# Nanobody variants against a CENP-V/GFA domain

The target was a CENP-V/GFA domain-containing protein from Alphaproteobacteria.

Target sequence: MSEQHEGGCLCGATRYVFSGAPRFAIRCYCRDCQRVSGGGHAPQIAVGRDGLTVTGALKIHRRTAESGSDLEFGFCGECGSPLTKSTSRAPEIAFLYVGSLDNPAIVAEFKPVFEAARQPWDQG

Starting nanobody (numbered sequentially, not by an antibody scheme): QLQLVESGGGLVQAGGSLRLSCTASGSYFLMGWFRQGPGKEREFVAYIQSESGRTYYADSVKGRFTISRDNAKNTLYLQMNSLKSEDTAVYYCAALRIDSEIEYVWGKGTRVTVSS

Folding the sequences together gives this model.
Amino acid sequence: MSEQHEGGCLCGATRYVFSGAPRFAIRCYCRDCQRVSGGGHAPQIAVGRDGLTVTGALKIHRRTAESGSDLEFGFCGECGSPLTKSTSRAPEIAFLYVGSLDNPAIVAEFKPVFEAARQPWDQG
Amino acid sequence: QLQLVESGGGLVQAGGSLRLSCTASGSYFLMGWFRQGPGKEREFVAYIQSESGRTYYADSVKGRFTISRDNAKNTLYLQMNSLKSEDTAVYYCAALRIDSEIEYVWGKGTRVTVSS
């Protein structure tokens, strides 16, 4: 039996649910994740897109990266909280920003990725 | 660059077993198996992470399939037991890379047919 997990935005207008453990977790230091999160990096978990249900006021911003990847950034249309990310290069995965989880403590460890873009002040 | 070569597909009777192999020629964050049945979308089957060895399975195969890896040979295995007709599919080895971007690299697939 798979455990369910929930999360959502600051204002409560956009919510999600997924089943089972996160497949993996990353701390992404890329410039896009810095801008989306407003911090030096963005902790996020990967879940199967088929197991993720999002309801409410989700809005999508799309961009094409220099590599040609199509990126989708999902956020609450009411309060702006960043919630989801996806990439055309791994289309069965949905990323969820860890700060949007109702229980962020379900995540034990992260792989740091794209560290070449890490800011000098983001040491710890 | 990373290349994946699958083997081990074939015809098997329901209730039987089959073992798929996938040899990788590079580095990756995780490897796994996907499958595509006739007229269906490709679906996730199982992952294993390269460093931790942590595994994750689709609910439809839990308890019947076992993913494993031989790091010395850089080879991924999928042991499929208690096969059912709905397991009939082309099985694809996939590797997730995380370097300049997050992306899958795919094998060409190996066909598994489960007869009743």

All structures and outcomes here come from computed predictions rather than measurements.

## Around target residues Ala21 to Phe24

The first substitution in the binder was Arg54→Trp, and its predicted affinity was compromised. Arg54 had only grazed target Ala21 and Pro22, yet with tryptophan there the binder could not be placed reliably. So light a contact does little to explain the loss, though the added bulk or the missing charge may have mattered. The starting design remained the running best.

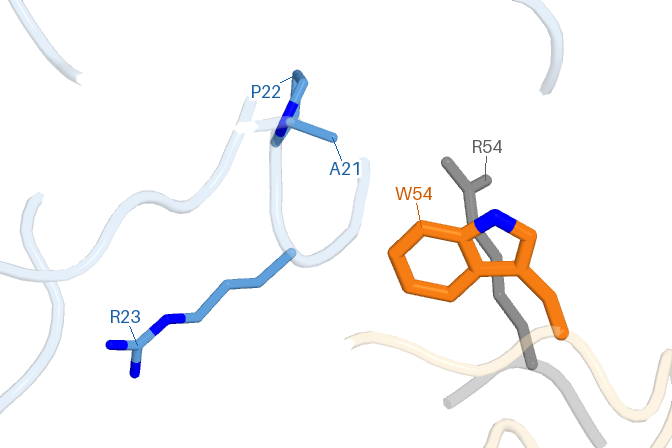
Arg54→Trp near target Ala21, Pro22 and Arg23, with the old side chain in gray, the new one in orange and target residues in blue. Only one of the repeated predictions is pictured each time, with dashes for its possible hydrogen bonds; the text follows the consensus of the predictions, so the two can differ.

In simulations of the complex, the Gln49→Leu + Ser52→Asn variant was predicted to bind about as favorably as the running best, and it was not kept. Binder position 49 traded a hydrogen bond to the backbone of target Arg23 for packing against target Phe24, while position 52 made no lasting contact in either form. Elsewhere, binder Glu51 came near the like-charged target Glu109, and binder Asp59 and Tyr104 lost touch with target Ser2 and Ile93, respectively. The gains and losses may have cancelled.

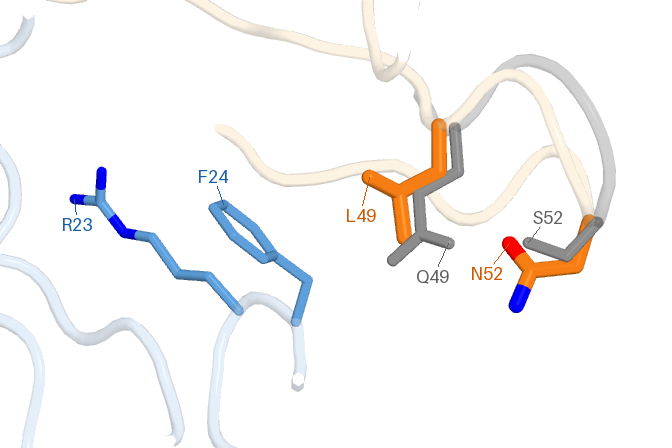
Gln49→Leu + Ser52→Asn, with target Arg23 and Phe24.

The Arg54→Trp + Ile102→Glu variant was predicted to bind far less strongly than the running best. Binder Ile102 had rested against target Phe95 and Phe114, and the variant gave no dependable model of the complex. Because Arg54→Trp alone had cost less, the extra damage pointed to Glu102. A carboxylate is expensive to strip of water, and two phenyl rings offer little in return.

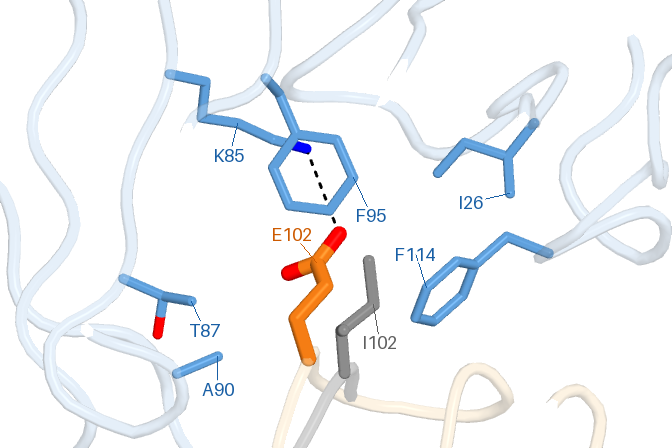
Ile102→Glu among target residues including Ile26, Phe95 and Phe114.

The Leu30→Lys variant's modelled binding underperformed the running best by a wide margin. Binder Leu30 had lain against target Phe24, and with lysine no convincing binding mode emerged. The likely problem was a charged amine brought up to a nonpolar surface.

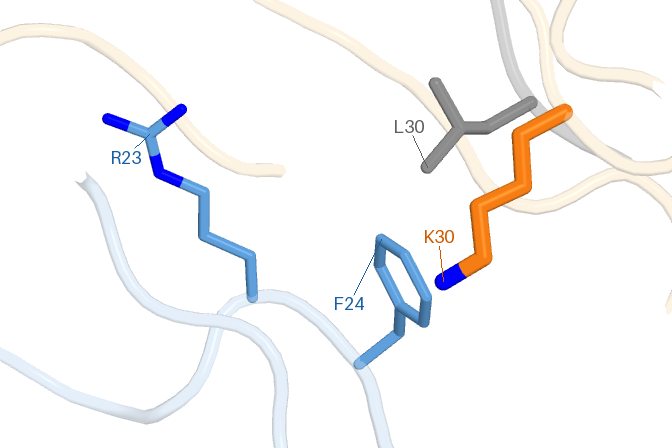
Leu30→Lys beside target Arg23 and Phe24.

For Tyr56→Phe + Asp99→Ser, predicted affinity was essentially unaltered, so the starting design stayed in place. Binder Tyr56 had packed against target Arg23, and phenylalanine kept that contact while also reaching target Ala21 and Pro22. Binder residue 99 only brushed target Phe114 before and after. Neither the tyrosine hydroxyl nor the aspartate's charge seemed to be contributing much.

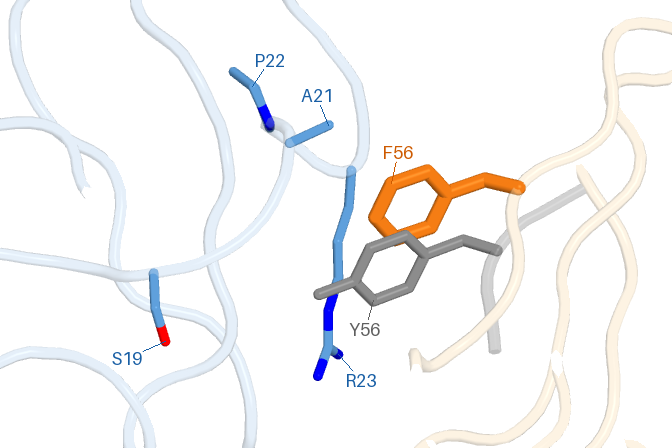
Tyr56→Phe with target Ser19, Ala21, Pro22 and Arg23.

## The binder's CDR3 loop and target Arg89

In simulations, the Arg54→Asn + Glu103→Asp variant was predicted to bind less favorably than the running best. Binder Glu103 had both packed against target Arg89 and formed a salt bridge with it, whereas binder Arg54 sat at the fringe of the interface. The variant's placement was too uncertain to show what became of those contacts, and either substitution could have been responsible.

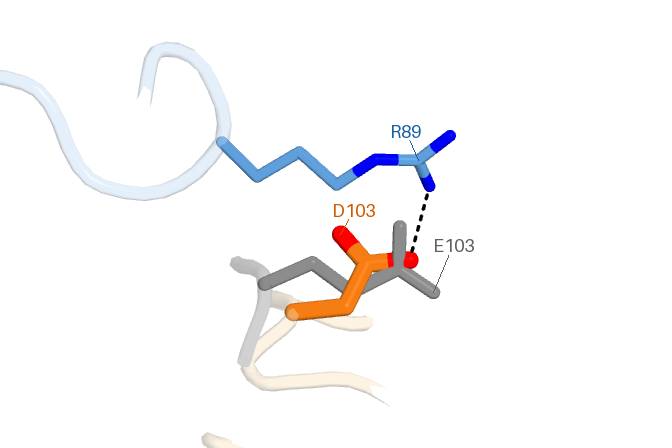
Glu103→Asp next to target Arg89.

When Ile102→Leu + Tyr104→Phe was assessed, the variant was predicted to bind less strongly than the running best. Binder Leu102 still met target Phe95 but no longer reached Phe114. Binder Phe104 kept the backbone hydrogen bond to target Arg89 and the packing against Ala90 and Ile93, but lost both the packing and the hydrogen bond with target Glu92. Each conservative change thus gave something up, suggesting that side-chain shape at 102, the hydroxyl at 104, or both mattered.

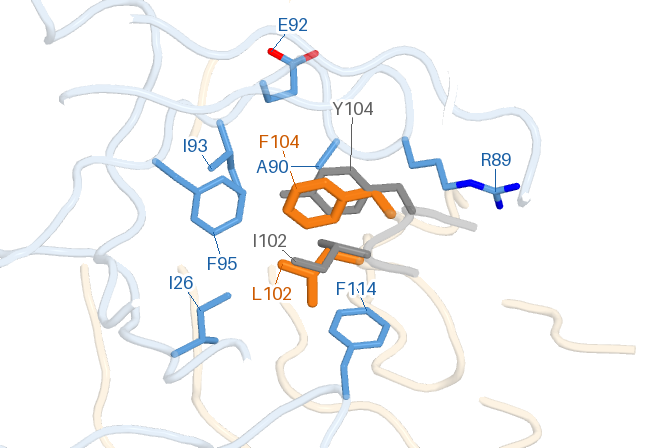
Ile102→Leu + Tyr104→Phe, with target residues including Arg89, Glu92, Phe95 and Phe114.

The Tyr56→Arg + Glu103→Asp variant's computed binding underperformed the running best. Binder Arg56 gave up the ring's contact with target Arg23, instead touching Ala21 and hydrogen bonding to the backbone of Pro22. The shorter binder Asp103 kept the salt bridge to target Arg89 without the packing. Elsewhere, binder Arg54 gained a salt bridge to target Glu109, and binder Tyr104 lost its hydrogen bond to target Glu92. The new contacts apparently did not repay the lost ones.

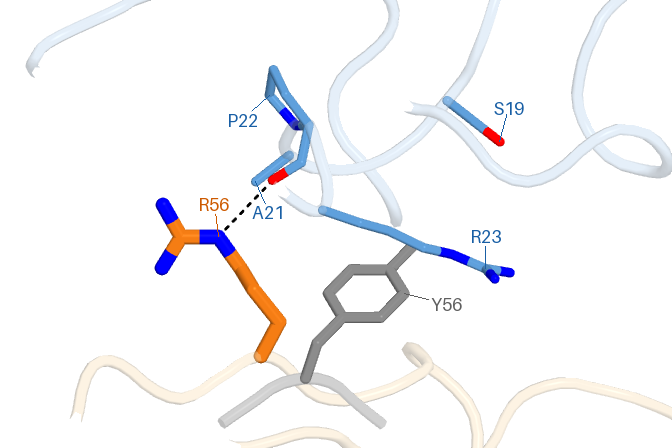
Tyr56→Arg with target Ser19, Ala21, Pro22 and Arg23.

Predicted affinity for Leu96→Asp + Glu101→Gln was severely compromised. Binder Leu96 had sat against target Phe24, while binder Glu101 had hydrogen bonded to target Ser67 and Ser69 and lain against Arg89 in a salt bridge. No trustworthy complex was obtained. An acid beside the phenyl ring was a plausible cause, but its effect could not be separated from that of neutralizing position 101.

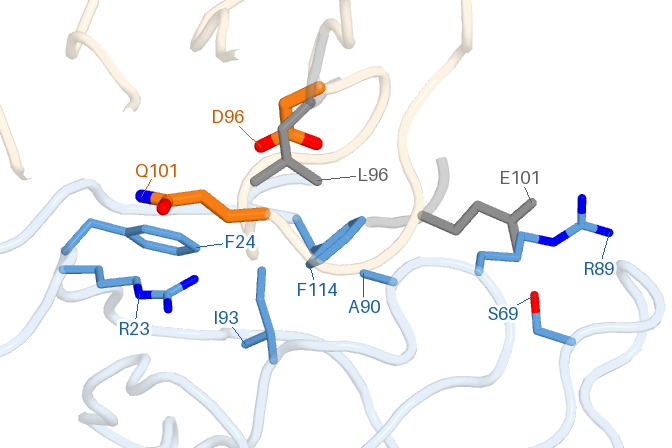
Leu96→Asp + Glu101→Gln laid onto the earlier design's pose, with target residues including Phe24, Ser69 and Arg89.

## The target's aromatic patch and the Glu92 loop

In simulations of the complex, the Ile98→Met variant was predicted to bind more favorably than the running best, and it took that design's place. Binder Ile98 had contacted target Val113 and Phe114. Methionine kept Val113, let go of Phe114 and reached target Phe24 and Ile26. Its longer, unbranched side chain probably fitted better across these hydrophobic strand residues.

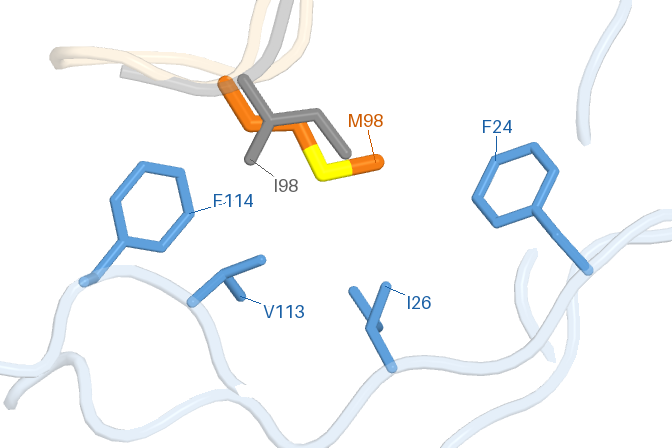
Ile98→Met with target Phe24, Ile26, Val113 and Phe114.

Built on the Met98 design, the Leu30→Ala + Asp99→Thr variant was predicted to bind more strongly than the running best, and both substitutions were carried forward. Binder Ala30 lost the leucine's contact with target Phe24, and Thr99 still only skimmed target Phe114.

The new contacts appeared elsewhere. Binder Gln49 and Tyr56 hydrogen bonded to the target backbone at Arg23 and Pro22, respectively, and binder Met98 reached target Lys111. Meanwhile, binder Glu51 lost a salt bridge to that lysine, and binder Asp59 and Tyr104 parted from target Ser2 and Ile93. A smaller residue at 30 may have let the binder settle differently, without the charge that lysine had brought.

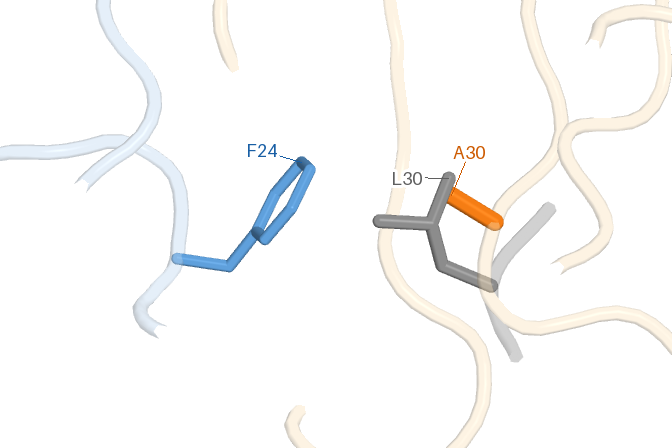
Leu30→Ala near target Phe24.

The Tyr104→Glu variant's predicted binding fell far short of the new running best. Binder Tyr104 had paired its backbone with that of target Arg89, packed against target Ala90 and Glu92, and hydrogen bonded to Glu92. With glutamate, the binder found no well-defined position. Losing the ring and setting one acid beside another probably both hurt.

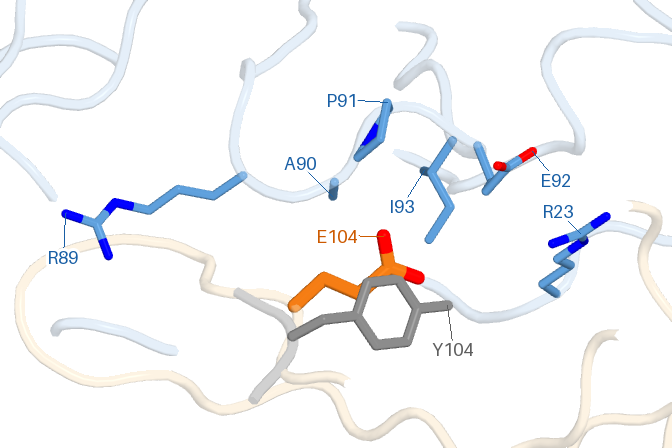
Tyr104→Glu with target Arg23 and the stretch from Arg89 to Ile93.

For Phe29→His + Thr99→Gly, computed affinity was badly compromised. Binder Phe29 had touched both Phe24 and Lys111 of the target, whereas the smaller, more polar histidine kept only Lys111. Binder position 99 remained in marginal contact with target Phe114. The lost aromatic pairing was the visible explanation, although glycine might also have loosened the binder's CDR3 loop.

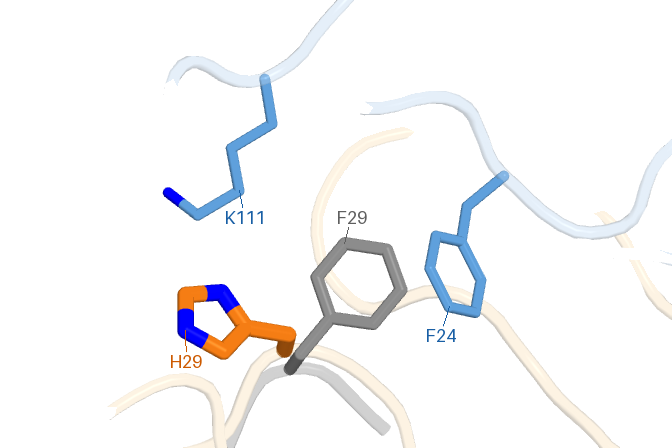
Phe29→His with target Phe24 and Lys111.

From the simulations, the Ile102→Asp + Tyr104→Phe variant was expected to bind far less favorably than the running best. Its placement was unreliable, so only the old contacts could be read: binder Ile102 on target Phe95 and Phe114, and binder Tyr104 along the target loop carrying Glu92. The drop was larger than when Phe104 had been paired with Leu102 in an earlier background. Together with the Glu102 result, that suggested acids were poorly tolerated at 102.

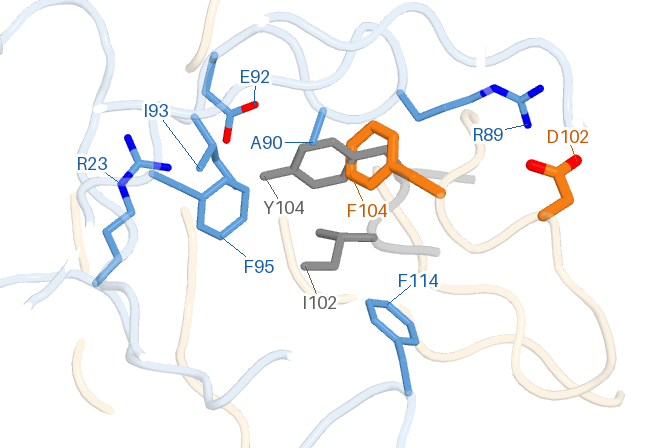
Ile102→Asp + Tyr104→Phe laid onto the earlier design's pose, with target residues including Glu92, Phe95 and Phe114.

## Target Arg23, Arg89 and their surroundings

The Tyr56→Trp + Glu103→Lys variant's modelled binding outperformed the running best, and both substitutions were kept. Binder Trp56 still lay against target Arg23 but lacked the tyrosine's hydrogen bonds to the backbone of Pro22 and Arg23. Binder Lys103 still packed against target Arg89, now with like charges close together, and binder Glu101 also lost its salt bridge to that arginine.

These contacts do not explain the gain. A broad indole can stack well on arginine and may have outweighed the losses, but neither substitution was tested alone.

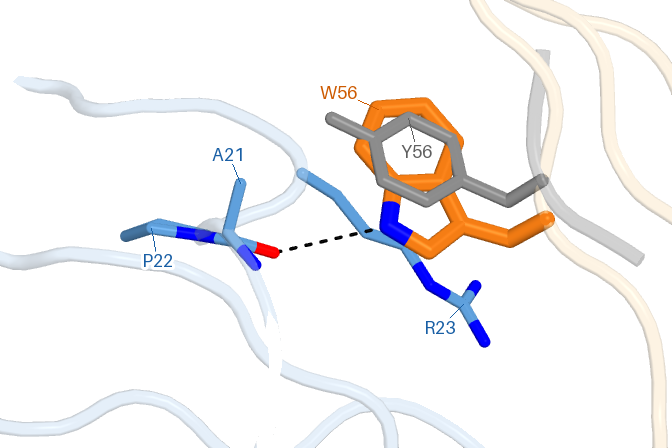
Tyr56→Trp with target Ala21, Pro22 and Arg23.

Predicted affinity for Glu101→Trp was heavily compromised. Even without its salt bridge, binder Glu101 had been hydrogen bonding to target Ser67 and Ser69, and the variant yielded no credible complex. Tryptophan cannot accept those bonds as a carboxylate does, and it was probably too bulky for this polar spot.

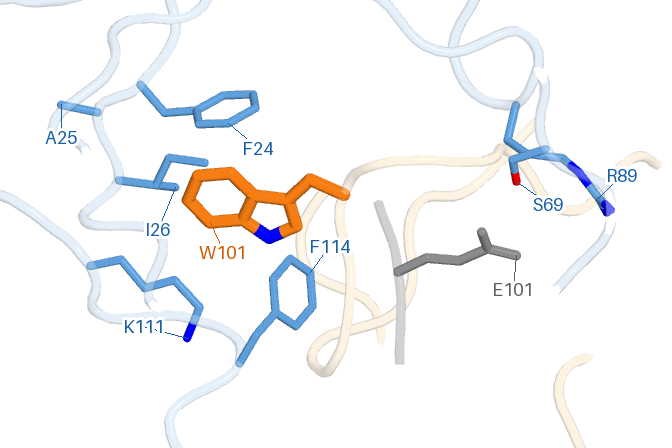
Glu101→Trp laid onto the earlier design's pose, with target residues including Ile26, Ser69 and Arg89.

In simulations of the complex, the Tyr47→Arg + Ser100→Asn variant was predicted to bind much less favorably than the running best. Binder Tyr47 had leaned on target Arg23, while binder Ser100 had scarcely reached target Phe114. The variant could not be positioned with confidence. Replacing a ring with a positive charge next to an arginine seemed the likelier cause, though Asn100 could not be cleared.

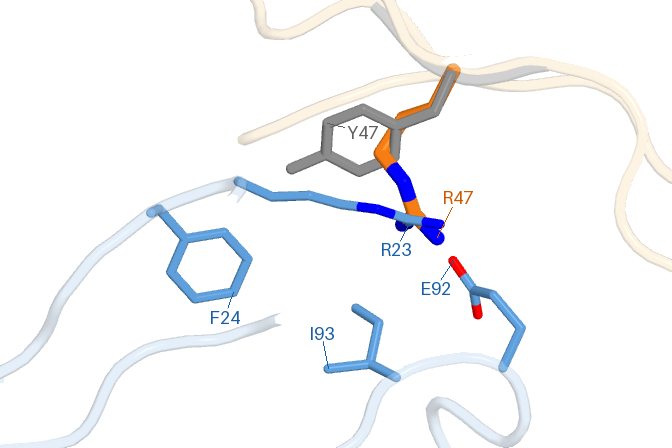
Tyr47→Arg laid onto the earlier design's pose, with target Arg23, Phe24, Glu92 and Ile93.

The Thr99→Asp variant was predicted to bind about as strongly as the running best, which kept its threonine. Either residue made only glancing contact with target Phe114. Since this reversal undid half of Leu30→Ala + Asp99→Thr at no clear cost, Ala30 probably accounted for that earlier gain, with the caveat that the background had since changed.

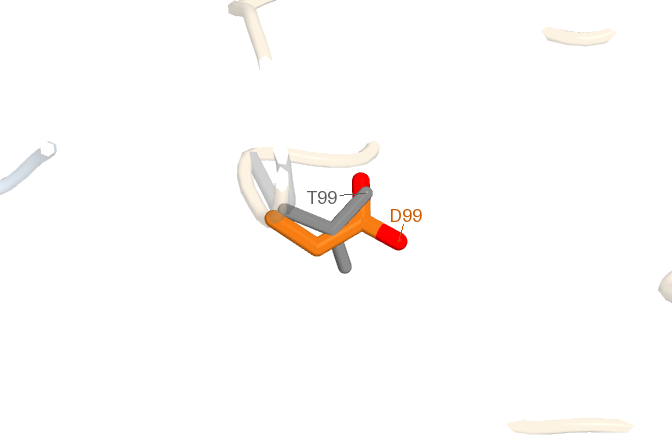
Thr99→Asp, with no target residue close enough to be drawn.

The Phe29→Ile + Tyr104→Ala variant's computed binding greatly underperformed the running best. It removed the binder ring that met target Phe24 and Lys111, along with the one that met target Ala90 and Glu92, and no reliable arrangement remained. The blame could not be divided, but the result agreed with the earlier variants that had altered either position.

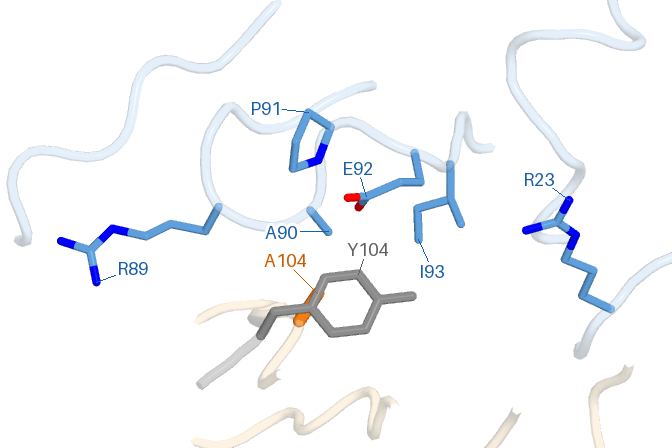
Tyr104→Ala with target Arg23 and residues Arg89 to Ile93.

## The interface as a whole

The best design overall carried Leu30→Ala + Tyr56→Trp + Ile98→Met + Asp99→Thr + Glu103→Lys. It was predicted to bind far better than the starting nanobody, and its interface was modelled with confidence.

Final sequence: QLQLVESGGGLVQAGGSLRLSCTASGSYFAMGWFRQGPGKEREFVAYIQSESGRTWYADSVKGRFTISRDNAKNTLYLQMNSLKSEDTAVYYCAALRMTSEIKYVWGKGTRVTVSS

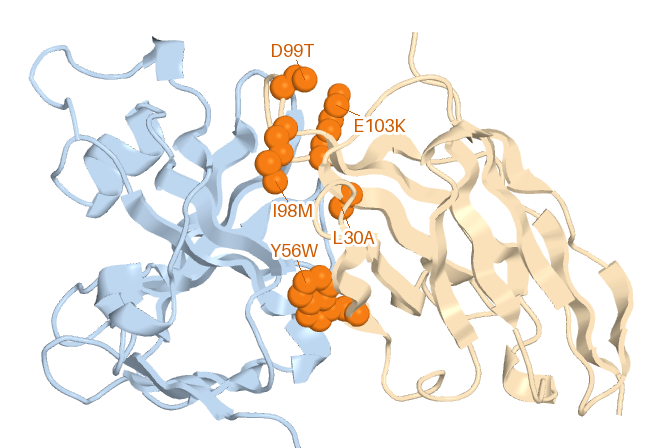
The whole final complex, with the target in pale blue, the binder in pale orange and the side chains that differ from the start as orange spheres.

The predictions favored hydrophobic cover for the target's phenylalanines. Binder Phe29, Leu96 and Met98 gathered on target Phe24, with flexible methionine preferred to isoleucine at 98, and binder Ile102 spanned target Phe95 and Phe114. A small residue appeared to suit binder position 30. Every variant that put a charge at 30, 96 or 102 fared far worse.

Around that patch, the predictions favored aromatic rings at binder positions 47 and 56 against target Arg23, and variants with arginine at either lost ground. They favored glutamate at 101 for target Ser67 and Ser69, and tyrosine at 104, whose backbone, ring and hydroxyl all engaged the target loop from Arg89 to Glu92. Binder Phe34 and Phe44 also met target Glu92 but were never varied.

Binder position 99 seemed tolerant of small polar residues, and the salt bridges to target Arg89 were dispensable, at least alongside Trp56. On these predictions, the things to avoid are charge on the hydrophobic patch, tryptophan at binder position 54 or 101, and giving up Phe29 or Tyr104.